# Self-Study: What a RidA-Family Protein Asks of a Nanobody

## The target and its site

The target is a RidA family protein from Alphaproteobacteria, possibly one domain of a longer chain. RidA proteins are best known for clearing reactive enamine and imine intermediates of metabolism.

Target sequence: MHRKIRPAELRTNPNYSHGIEVAPGNRFLAVAGQTGQRPDGSVPDGIAAQADLAWANVLTVLRETGMGPEHIVHYTSYIVSGVDTGPYDEARLRHLGAARPASTKIIVAGLARPELLCEVQAFAAAPVGTEEPVV

The site combines several surfaces. A loop from Arg11 to Tyr16 offers Pro14 for packing and Asn13 and Asn15 for hydrogen bonds. A helix brings acidic Asp89 and Glu90, basic Arg92 and greasy Leu93. Lys4, Arg6 and Lys105 add positive charge, and Ala98 and Arg100 lie on another loop.

The binder is a nanobody, which meets the target through three loops, CDR1, CDR2 and CDR3. Its residues are numbered sequentially along the chain, not by an antibody scheme.

Starting nanobody: EVQLVESGGGLVQAGGFLRLSCELRGSTFQYYFVAWFRQAPGKEREFVAGMGVDAYYAEFVKGRFTISRDNAKSTVYLQMSSLKPEDTAIYFCARLLDDGDVDDPENYDYWGRGTQVTVSS

The predicted pose of the binder on its target:
Amino acid sequence: MHRKIRPAELRTNPNYSHGIEVAPGNRFLAVAGQTGQRPDGSVPDGIAAQADLAWANVLTVLRETGMGPEHIVHYTSYIVSGVDTGPYDEARLRHLGAARPASTKIIVAGLARPELLCEVQAFAAAPVGTEEPVV
Amino acid sequence: EVQLVESGGGLVQAGGFLRLSCELRGSTFQYYFVAWFRQAPGKEREFVAGMGVDAYYAEFVKGRFTISRDNAKSTVYLQMSSLKPEDTAIYFCARLLDDGDVDDPENYDYWGRGTQVTVSS
Repeated sequence: MHRKIRPAELRTNPNYSHGIEVAPGNRFLAVAGQTGQRPDGSVPDGIAAQADLAWANVLTVLRETGMGPEHIVHYTSYIVSGVDTGPYDEARLRHLGAARPASTKIIVAGLARPELLCEVQAFAAAPVGTEEPVV
Repeated sequence: EVQLVESGGGLVQAGGFLRLSCELRGSTFQYYFVAWFRQAPGKEREFVAGMGVDAYYAEFVKGRFTISRDNAKSTVYLQMSSLKPEDTAIYFCARLLDDGDVDDPENYDYWGRGTQVTVSS
């Protein structure tokens, strides 16, 4: 388990940690930005469906290395300007479950394709010797 | 549709006990942060306590109130003890999804209708 850092001197937020400290002996995973794309490249309509897919895709990458949302250290949310962020936040918290990693949320002018409404990148860590999938 | 339903308010003597309940309906996600705010006549709503994964308390109620949750019932409880006349208010529950501060009512997306708590001398 990574140490959650929530200094009393900073503003309180229960939906993320101000920092996550990773001790020595951990392997790291960088998760490339995930969007609301299906494997065939199609993109569902609306932020709720895209956010659900983007987070599901993050979790899929984590599972390939025997990791889950509890191993996320930091994630960055990119949301296109003018999009209702509520459904994104709902999908995020649903996929995180009890995990509260460090977090950055950014409103952007656009993403690489005009139909994309959100993107999530993440870093995760797990102790070496934790079970990894056999490939 | 998401709904927050408060119950458990009433009239109680100073030094007494009351347990408020807030049921979250229309959602299956059990880790949402749910908070209690209160509003006395002529005052602004103020944060009392909230719980998601961890519990958070306003300084003025620490040691007297305890927040808990029952995820099977999608319900958050506020156990109030050592009640004082200044605790008299309408108590509201609300859900926070945003990354904003817990004590700012503007950050909450759904609100209950409130339950009256009256503490007599």

Every structure and binding effect described here is computed, not measured. Each mutant is compared with the parent sequence, the best design so far.

## Around Pro14 and Asn15

Q: Leu96, early in the nanobody's CDR3, undergoes the replacement Leu96Ile. How does the mutant fare?

A: It is disfavored by the calculation, so the parent sequence stays. Leu96 packs against the target's Pro14, but the model finds no reliable placement for the mutant. Isoleucine is just as greasy and about the same size, so the contacts do not explain the loss.

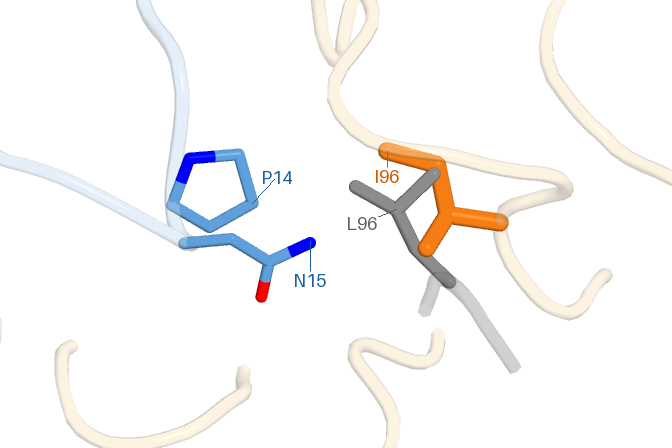
Close-up of Leu96Ile with the target's Pro14 and Asn15; the old side chain is gray, the new one orange and the target's residues blue. These views use one predicted model apiece and draw its polar contacts as dashes; only those that persist from model to model count as bonds in the text.

Q: One mutant carries Phe33Ser in CDR1 with Leu97Pro and Asp101Ser in CDR3. What is the effect?

A: The trio is predicted to be very harmful, and the parent is kept. Phe33 packs on the target's Pro14, Leu97 on its Asp89, Glu90 and Leu93, and Asp101 pairs with its Arg11. The mutant has no dependable pose. Losing two greasy side chains and a charge probably hurts, but the blame cannot be divided.

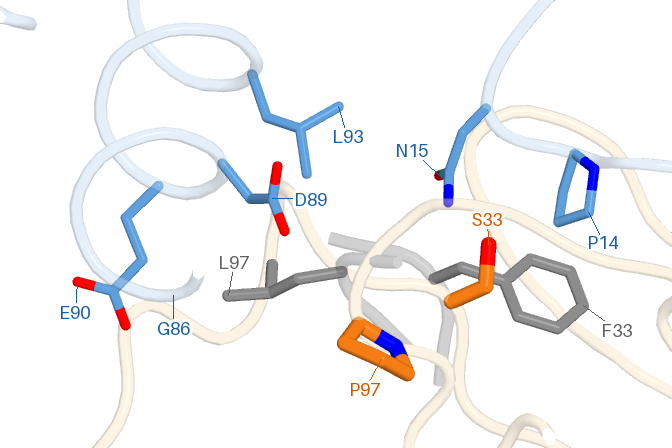
Close-up of Leu97Pro and Phe33Ser with the target's Pro14, Asn15, Asp89, Glu90 and Leu93.

Q: Two neighboring CDR3 acids change together: Asp98Glu and Asp99Asn. What follows?

A: This pair is disfavored by the calculation and is not carried forward. In the parent, both acids form salt bridges with the target's Lys105, Asp99 also pairs with Arg92, and Asp98 sits uncomfortably near Asp89. No trustworthy pose shows what replaces these contacts. A likely factor is that asparagine cannot supply Asp99's negative charge.

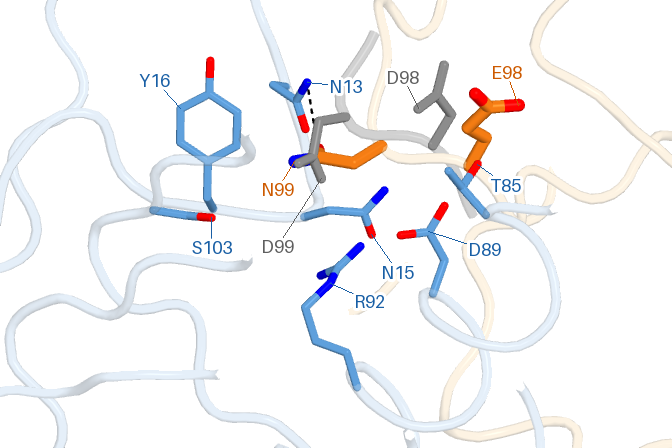
Close-up of Asp99Asn and Asp98Glu with the target's Asn13, Asn15, Tyr16, Asp89 and Arg92.

Q: Phe33Thr in CDR1 is combined with Asp98Thr in CDR3. What does this mutant do?

A: It is favored by the calculation and becomes the parent sequence. Thr33 still packs on the target's Pro14 and adds a hydrogen bond to Asn15. Thr98 keeps its backbone hydrogen bond to Asn15 but gives up the salt bridge with Lys105. Elsewhere, the binder's Asp54 gains a salt bridge with Lys4, while Arg95 loses one with Glu90. Removing an acid from beside Asp89 may help, though the two replacements are not separated.

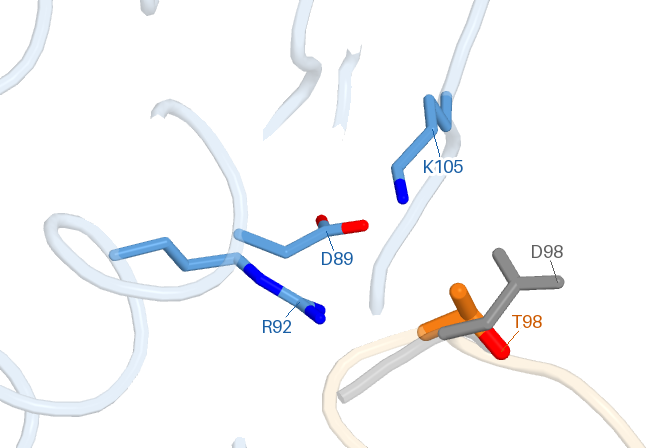
Close-up of Asp98Thr with the target's Asp89, Arg92 and Lys105.

## CDR1 and CDR2 beside the loop

Q: In CDR1, Gln30Lys is made together with Thr33Phe. How does the pair compare with the parent?

A: It is predicted to be harmful, so Gln30 and Thr33 remain. Residue 30 has no steady target contact before or after. Phe33 packs on the target's Pro14 but lacks threonine's hydrogen bond to Asn15, and CDR3 loses hydrogen bonds to Asn13 and Thr12. The lost polar contacts may matter, but neither replacement is tested alone.

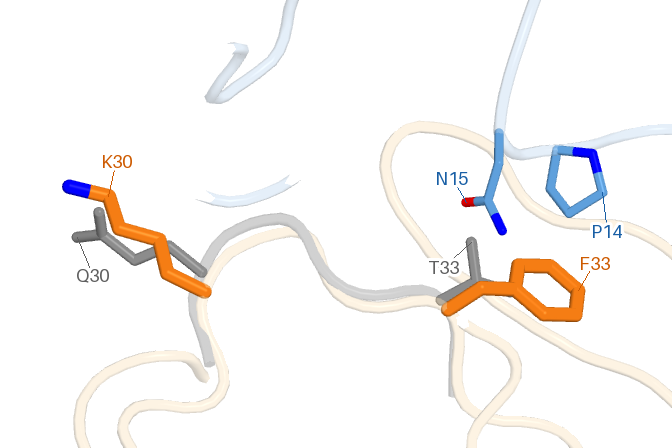
Close-up of Thr33Phe and Gln30Lys with the target's Pro14 and Asn15.

Q: Thr33Phe now comes with Gly52Asn in CDR2 and Leu96Asn in CDR3. What is the outcome?

A: The calculation favors this mutant, and all three replacements enter the parent sequence. Phe33 packs on the target's Pro14, and Asn52 makes a new hydrogen bond to that residue's backbone. Asn96 drops the packing on Pro14 but keeps its own backbone hydrogen bond to Asn15. The binder's Arg95 also regains its salt bridge with Glu90. Asparagine's polar side chain plausibly suits position 52, but the gain belongs to the set.

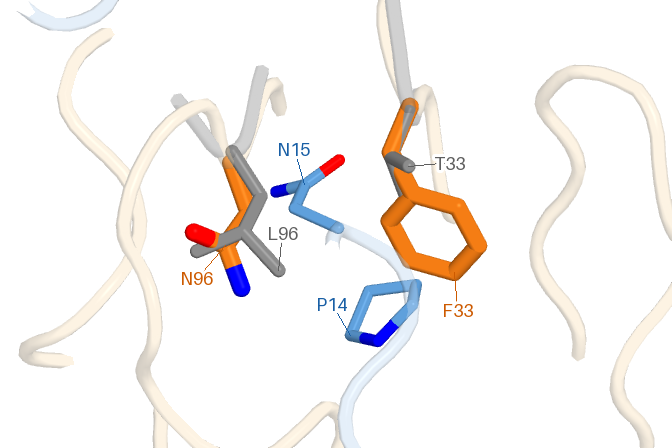
Close-up of Leu96Asn and Thr33Phe with the target's Pro14 and Asn15.

## The acidic stretch of CDR3

Q: Asp101, late in CDR3, loses its side chain in Asp101Gly. What happens?

A: The change is predicted to be harmless, coming out about level, and the parent keeps Asp101. The aspartate pairs with the target's Arg11 and hydrogen-bonds to Asn13. Glycine loses the salt bridge but reaches Asn13 through its backbone. That remaining bond may be why the charge seems dispensable.

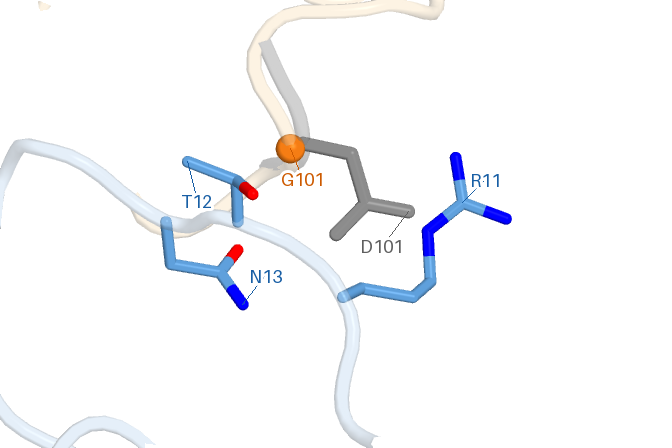
Close-up of Asp101Gly with the target's Arg11, Thr12 and Asn13.

Q: Asp99, in the middle of CDR3, has its charge reversed by Asp99Lys. What is the verdict?

A: It is strongly disfavored by the calculation, and Asp99 stays. The aspartate packs on the target's Tyr16 and forms salt bridges with Arg92 and Lys105. Lysine makes only faint contact with Pro14 and Asn15, and the binder's Arg95 loses its salt bridge with Glu90. The likely reason is charge: a positive side chain is repelled where two others already sit.

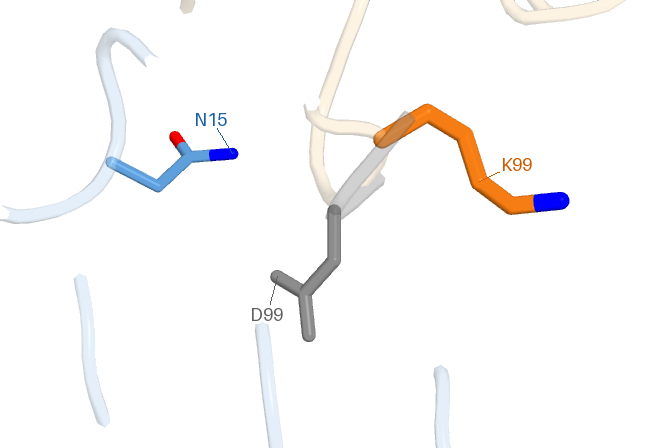
Close-up of Asp99Lys with the target's Asn15, the old binder laid onto the new pose.

## CDR2 beside Arg6

Q: Tyr56, in CDR2, is exchanged for a charged residue in Tyr56Arg. How does this turn out?

A: The replacement is predicted to be very harmful, leaving the parent unchanged. Tyr56 hydrogen-bonds to the target's Arg6 and packs on Thr12 and Pro14. Arginine only grazes the loop, and nearby the binder's Asp54 loses its salt bridge with Lys4. Placing a positive charge close to Arg6 probably causes repulsion.

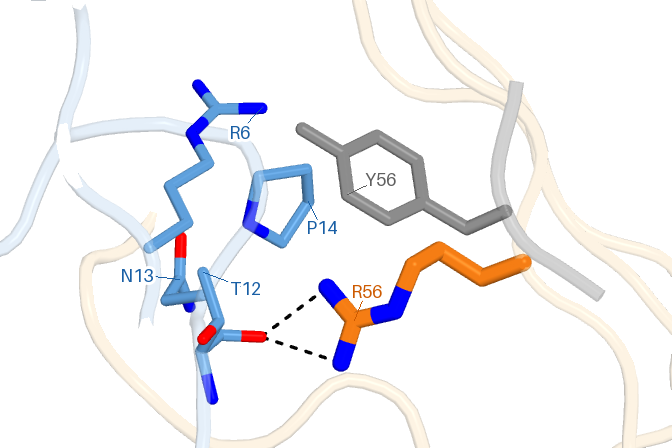
Close-up of Tyr56Arg with the target's Arg6, Thr12, Asn13 and Pro14.

## The middle of CDR3

Q: Leu97His and Asp99Ser are made together in CDR3. What do they do?

A: The pair is strongly disfavored by the calculation and is dropped. Leu97 packs on the target's Glu90 and Leu93, while Asp99 holds Arg92 and Lys105. The model offers no firm pose for the mutant. Serine carries no charge to answer those two basic residues, a probable part of the loss, but histidine's share is unknown.

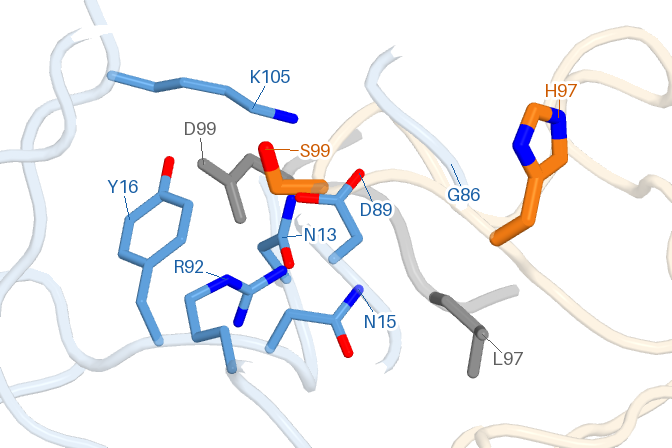
Close-up of Asp99Ser and Leu97His with the target's Asn13, Tyr16, Asp89, Arg92 and Lys105.

Q: Three CDR3 positions change at once: Thr98Ala, Gly100Asp and Asp101Pro. What results?

A: The mutant is predicted to be very harmful, and none of the three is kept. Ala98 retains the backbone hydrogen bond to the target's Asn15, and Pro101 still packs on Arg11 without the salt bridge. Other CDR3 contacts vanish, including Arg95 with Glu90 and the backbone bonds from Asn96 and Val102. Proline's rigidity may disturb the loop, but the trio cannot be untangled.

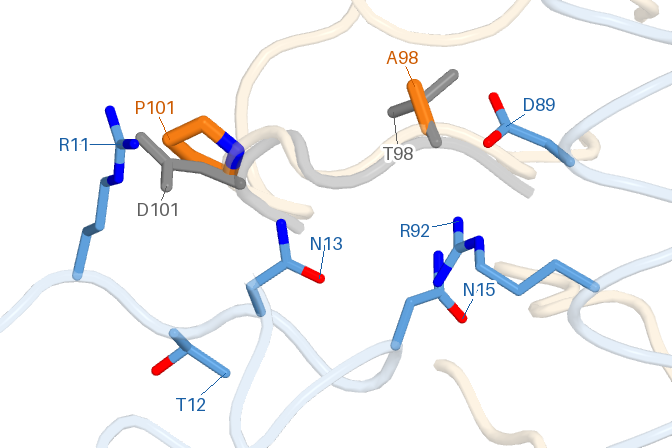
Close-up of Asp101Pro and Thr98Ala with the target's Arg11, Thr12, Asn13, Asn15 and Asp89.

## Back across CDR1 and CDR2

Q: Phe33, in CDR1, is trimmed by Phe33Val. Does the mutant hold up?

A: No, it is strongly disfavored by the calculation, and Phe33 remains. Both side chains pack on the target's Pro14, yet the binder's Tyr32 and Arg95 lose their polar contacts with Glu90. Valine has neither phenylalanine's aromatic bulk nor the hydroxyl that threonine used here earlier, which may explain the drop.

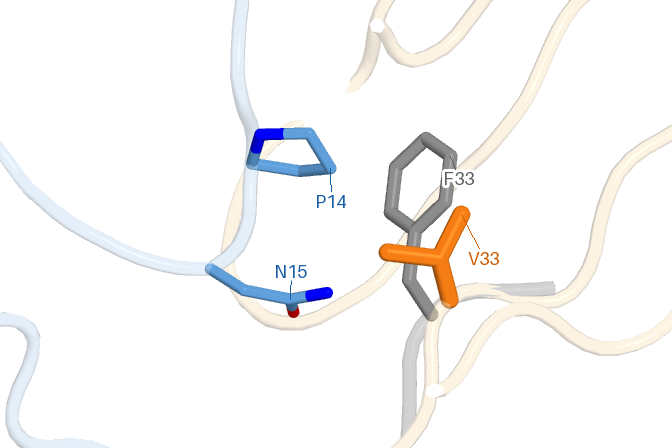
Close-up of Phe33Val with the target's Pro14 and Asn15.

Q: Val53Trp in CDR2 is paired with Thr98Glu in CDR3. What is the result?

A: This mutant is predicted to be very harmful and goes no further. Val53 packs on the target's Ala98, and Thr98 makes a backbone hydrogen bond to Asn15. No solid pose emerges afterwards. Tryptophan is much bulkier, and glutamate returns an acid to the neighborhood of Asp89; either could be at fault.

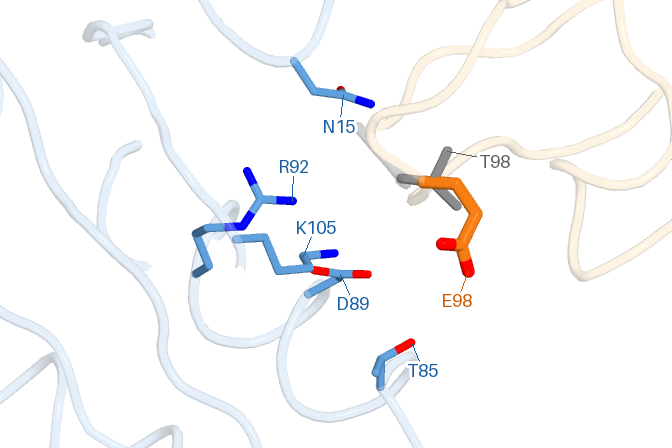
Close-up of Thr98Glu with the target's Asn15, Asp89, Arg92 and Lys105.

Q: Tyr56, in CDR2, receives a greasy side chain in Tyr56Ile. What changes?

A: The mutant is disfavored by the calculation, and Tyr56 is retained. Isoleucine still packs on the target's Thr12 and Pro14 but loses the hydrogen bond to Arg6. The binder's Arg95 also loses its salt bridge with Glu90. The missing polar group is the simplest explanation.

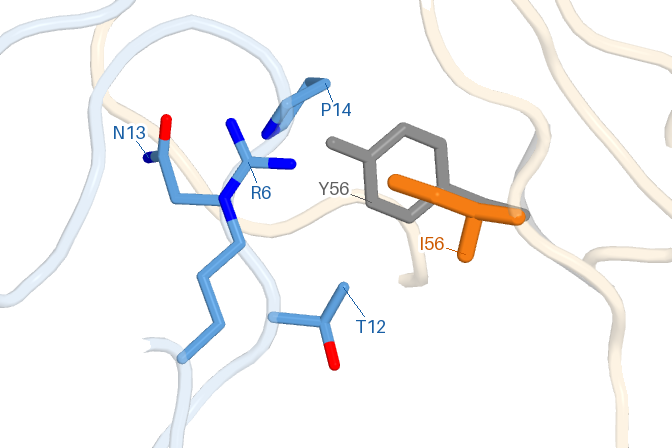
Close-up of Tyr56Ile with the target's Arg6, Thr12, Asn13 and Pro14.

## Along the length of CDR3

Q: Phe33Tyr in CDR1 joins Asp99Ser and Asp101Thr in CDR3. How does the combination do?

A: It is predicted to be very harmful, so the parent stands. Phe33 packs on the target's Pro14, Asp99 pairs with Arg92 and Lys105, and Asp101 pairs with Arg11. The model gives no clear pose for the mutant. Losing the charge at 99 is a reasonable suspect, but tyrosine and threonine are not tested separately.

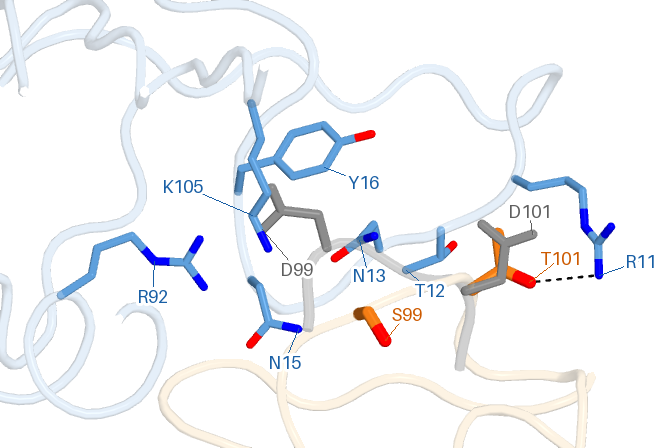
Close-up of Asp99Ser and Asp101Thr with the target's Arg11, Asn13, Tyr16, Arg92 and Lys105.

Q: Leu97, in CDR3, is shortened by Leu97Val. What is its effect?

A: It is favored by the calculation, and Val97 joins the parent sequence. Valine keeps the packing on the target's Leu93 and the backbone hydrogen bond to Arg92, exchanging contact with Glu90 for Asp89. The binder's Phe29 now packs on Leu93, Arg94 and Gly97. A slightly smaller greasy side chain apparently fits better here.

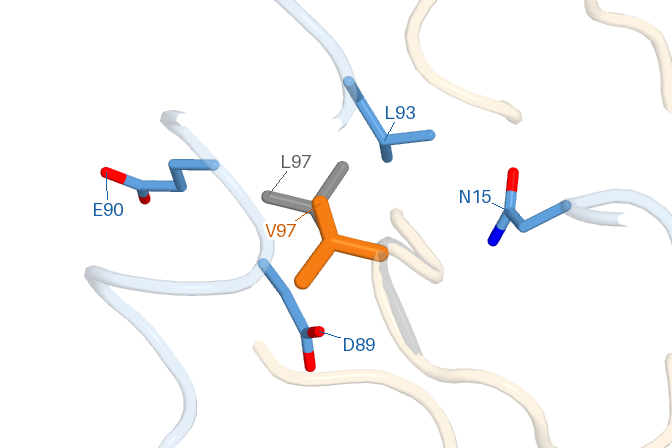
Close-up of Leu97Val with the target's Asn15, Asp89, Glu90 and Leu93.

Q: Gly100Ala, Asp101Val and Val102Thr alter the end of the CDR3 contact region. What does the mutant show?

A: The set is strongly disfavored by the calculation, and the parent is unchanged. Gly100 barely meets the loop, Asp101 pairs with the target's Arg11, and Val102 packs on Thr12 and Pro14. The mutant's pose is too uncertain to read. Threonine is less greasy than valine against Pro14, one possible factor among three changes.

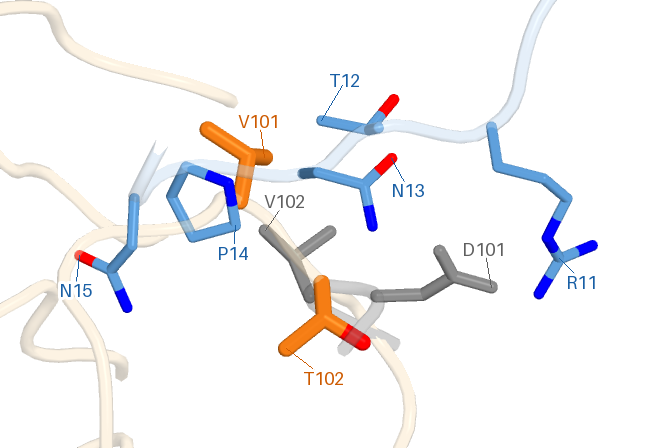
Close-up of Asp101Val and Val102Thr with the target's Arg11, Thr12, Asn13, Pro14 and Asn15, the variant laid onto the earlier design's pose.

Q: Asn96, early in CDR3, loses its side chain in Asn96Gly. What happens?

A: The replacement is predicted to be very harmful, and Asn96 stays. Its backbone hydrogen bond to the target's Asn15 disappears, as do the binder's Arg95 salt bridge with Glu90 and Phe29's packing on Leu93. Glycine's extra flexibility may loosen this part of the loop.

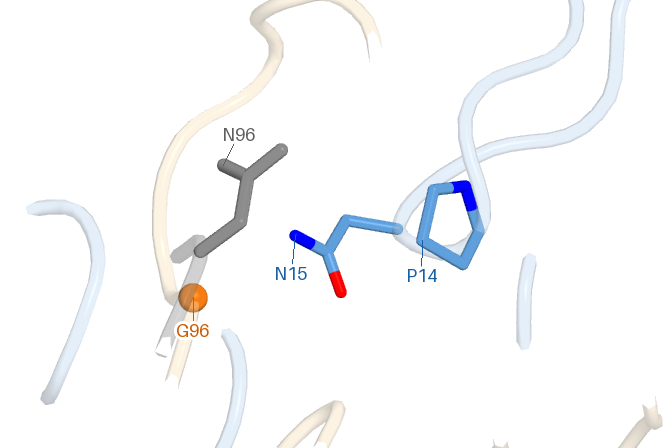
Close-up of Asn96Gly with the target's Pro14 and Asn15.

## The whole interface

The overall best is the parent sequence that gained Leu97Val. It differs from the starting nanobody by Gly52Asn, Leu96Asn, Leu97Val and Asp98Thr, with Phe33 restored, and is predicted to bind far better.

Best design: EVQLVESGGGLVQAGGFLRLSCELRGSTFQYYFVAWFRQAPGKEREFVAGMNVDAYYAEFVKGRFTISRDNAKSTVYLQMSSLKPEDTAIYFCARNVTDGDVDDPENYDYWGRGTQVTVSS

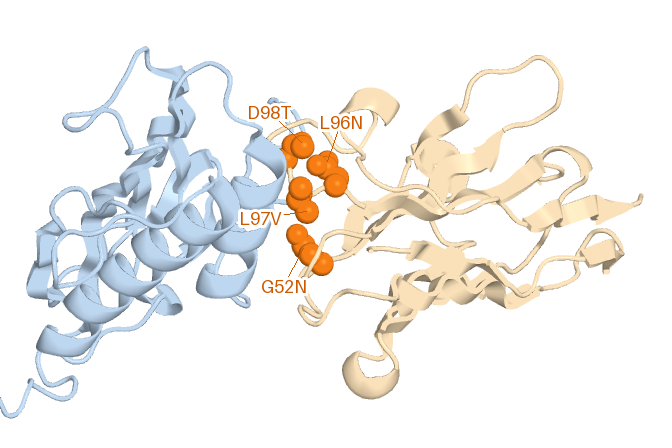
The whole final complex, with the target pale blue, the binder pale orange and the side chains that differ from the start as orange spheres.

## What this target wants from a binder

The predictions favor an acid at position 99, facing the target's Arg92 and Lys105. Lysine there is very harmful alone, and every mutant with a neutral residue there also loses, though always alongside other changes. Position 98 seems better without an acid near Asp89, but that too rests on combined replacements.

Position 56 favors tyrosine, which both packs on the loop and hydrogen-bonds to Arg6; avoid arginine, and expect a smaller loss with isoleucine. Position 33 favors phenylalanine against Pro14. Threonine also served in one parent sequence, but valine is a poor substitute.

At 97, a modest greasy side chain suits Leu93, with valine favored over leucine. At 96, asparagine is clearly preferred to glycine, while its advantage over leucine is not isolated. Asparagine at 52 is promising on the same terms. Asp101 looks dispensable, since glycine is harmless there, yet that tolerance may not extend to other residues. Contacts such as Asp54 with Lys4 and Arg6, or Arg95 with Glu90, look sensible by charge, but no mutant tests them directly.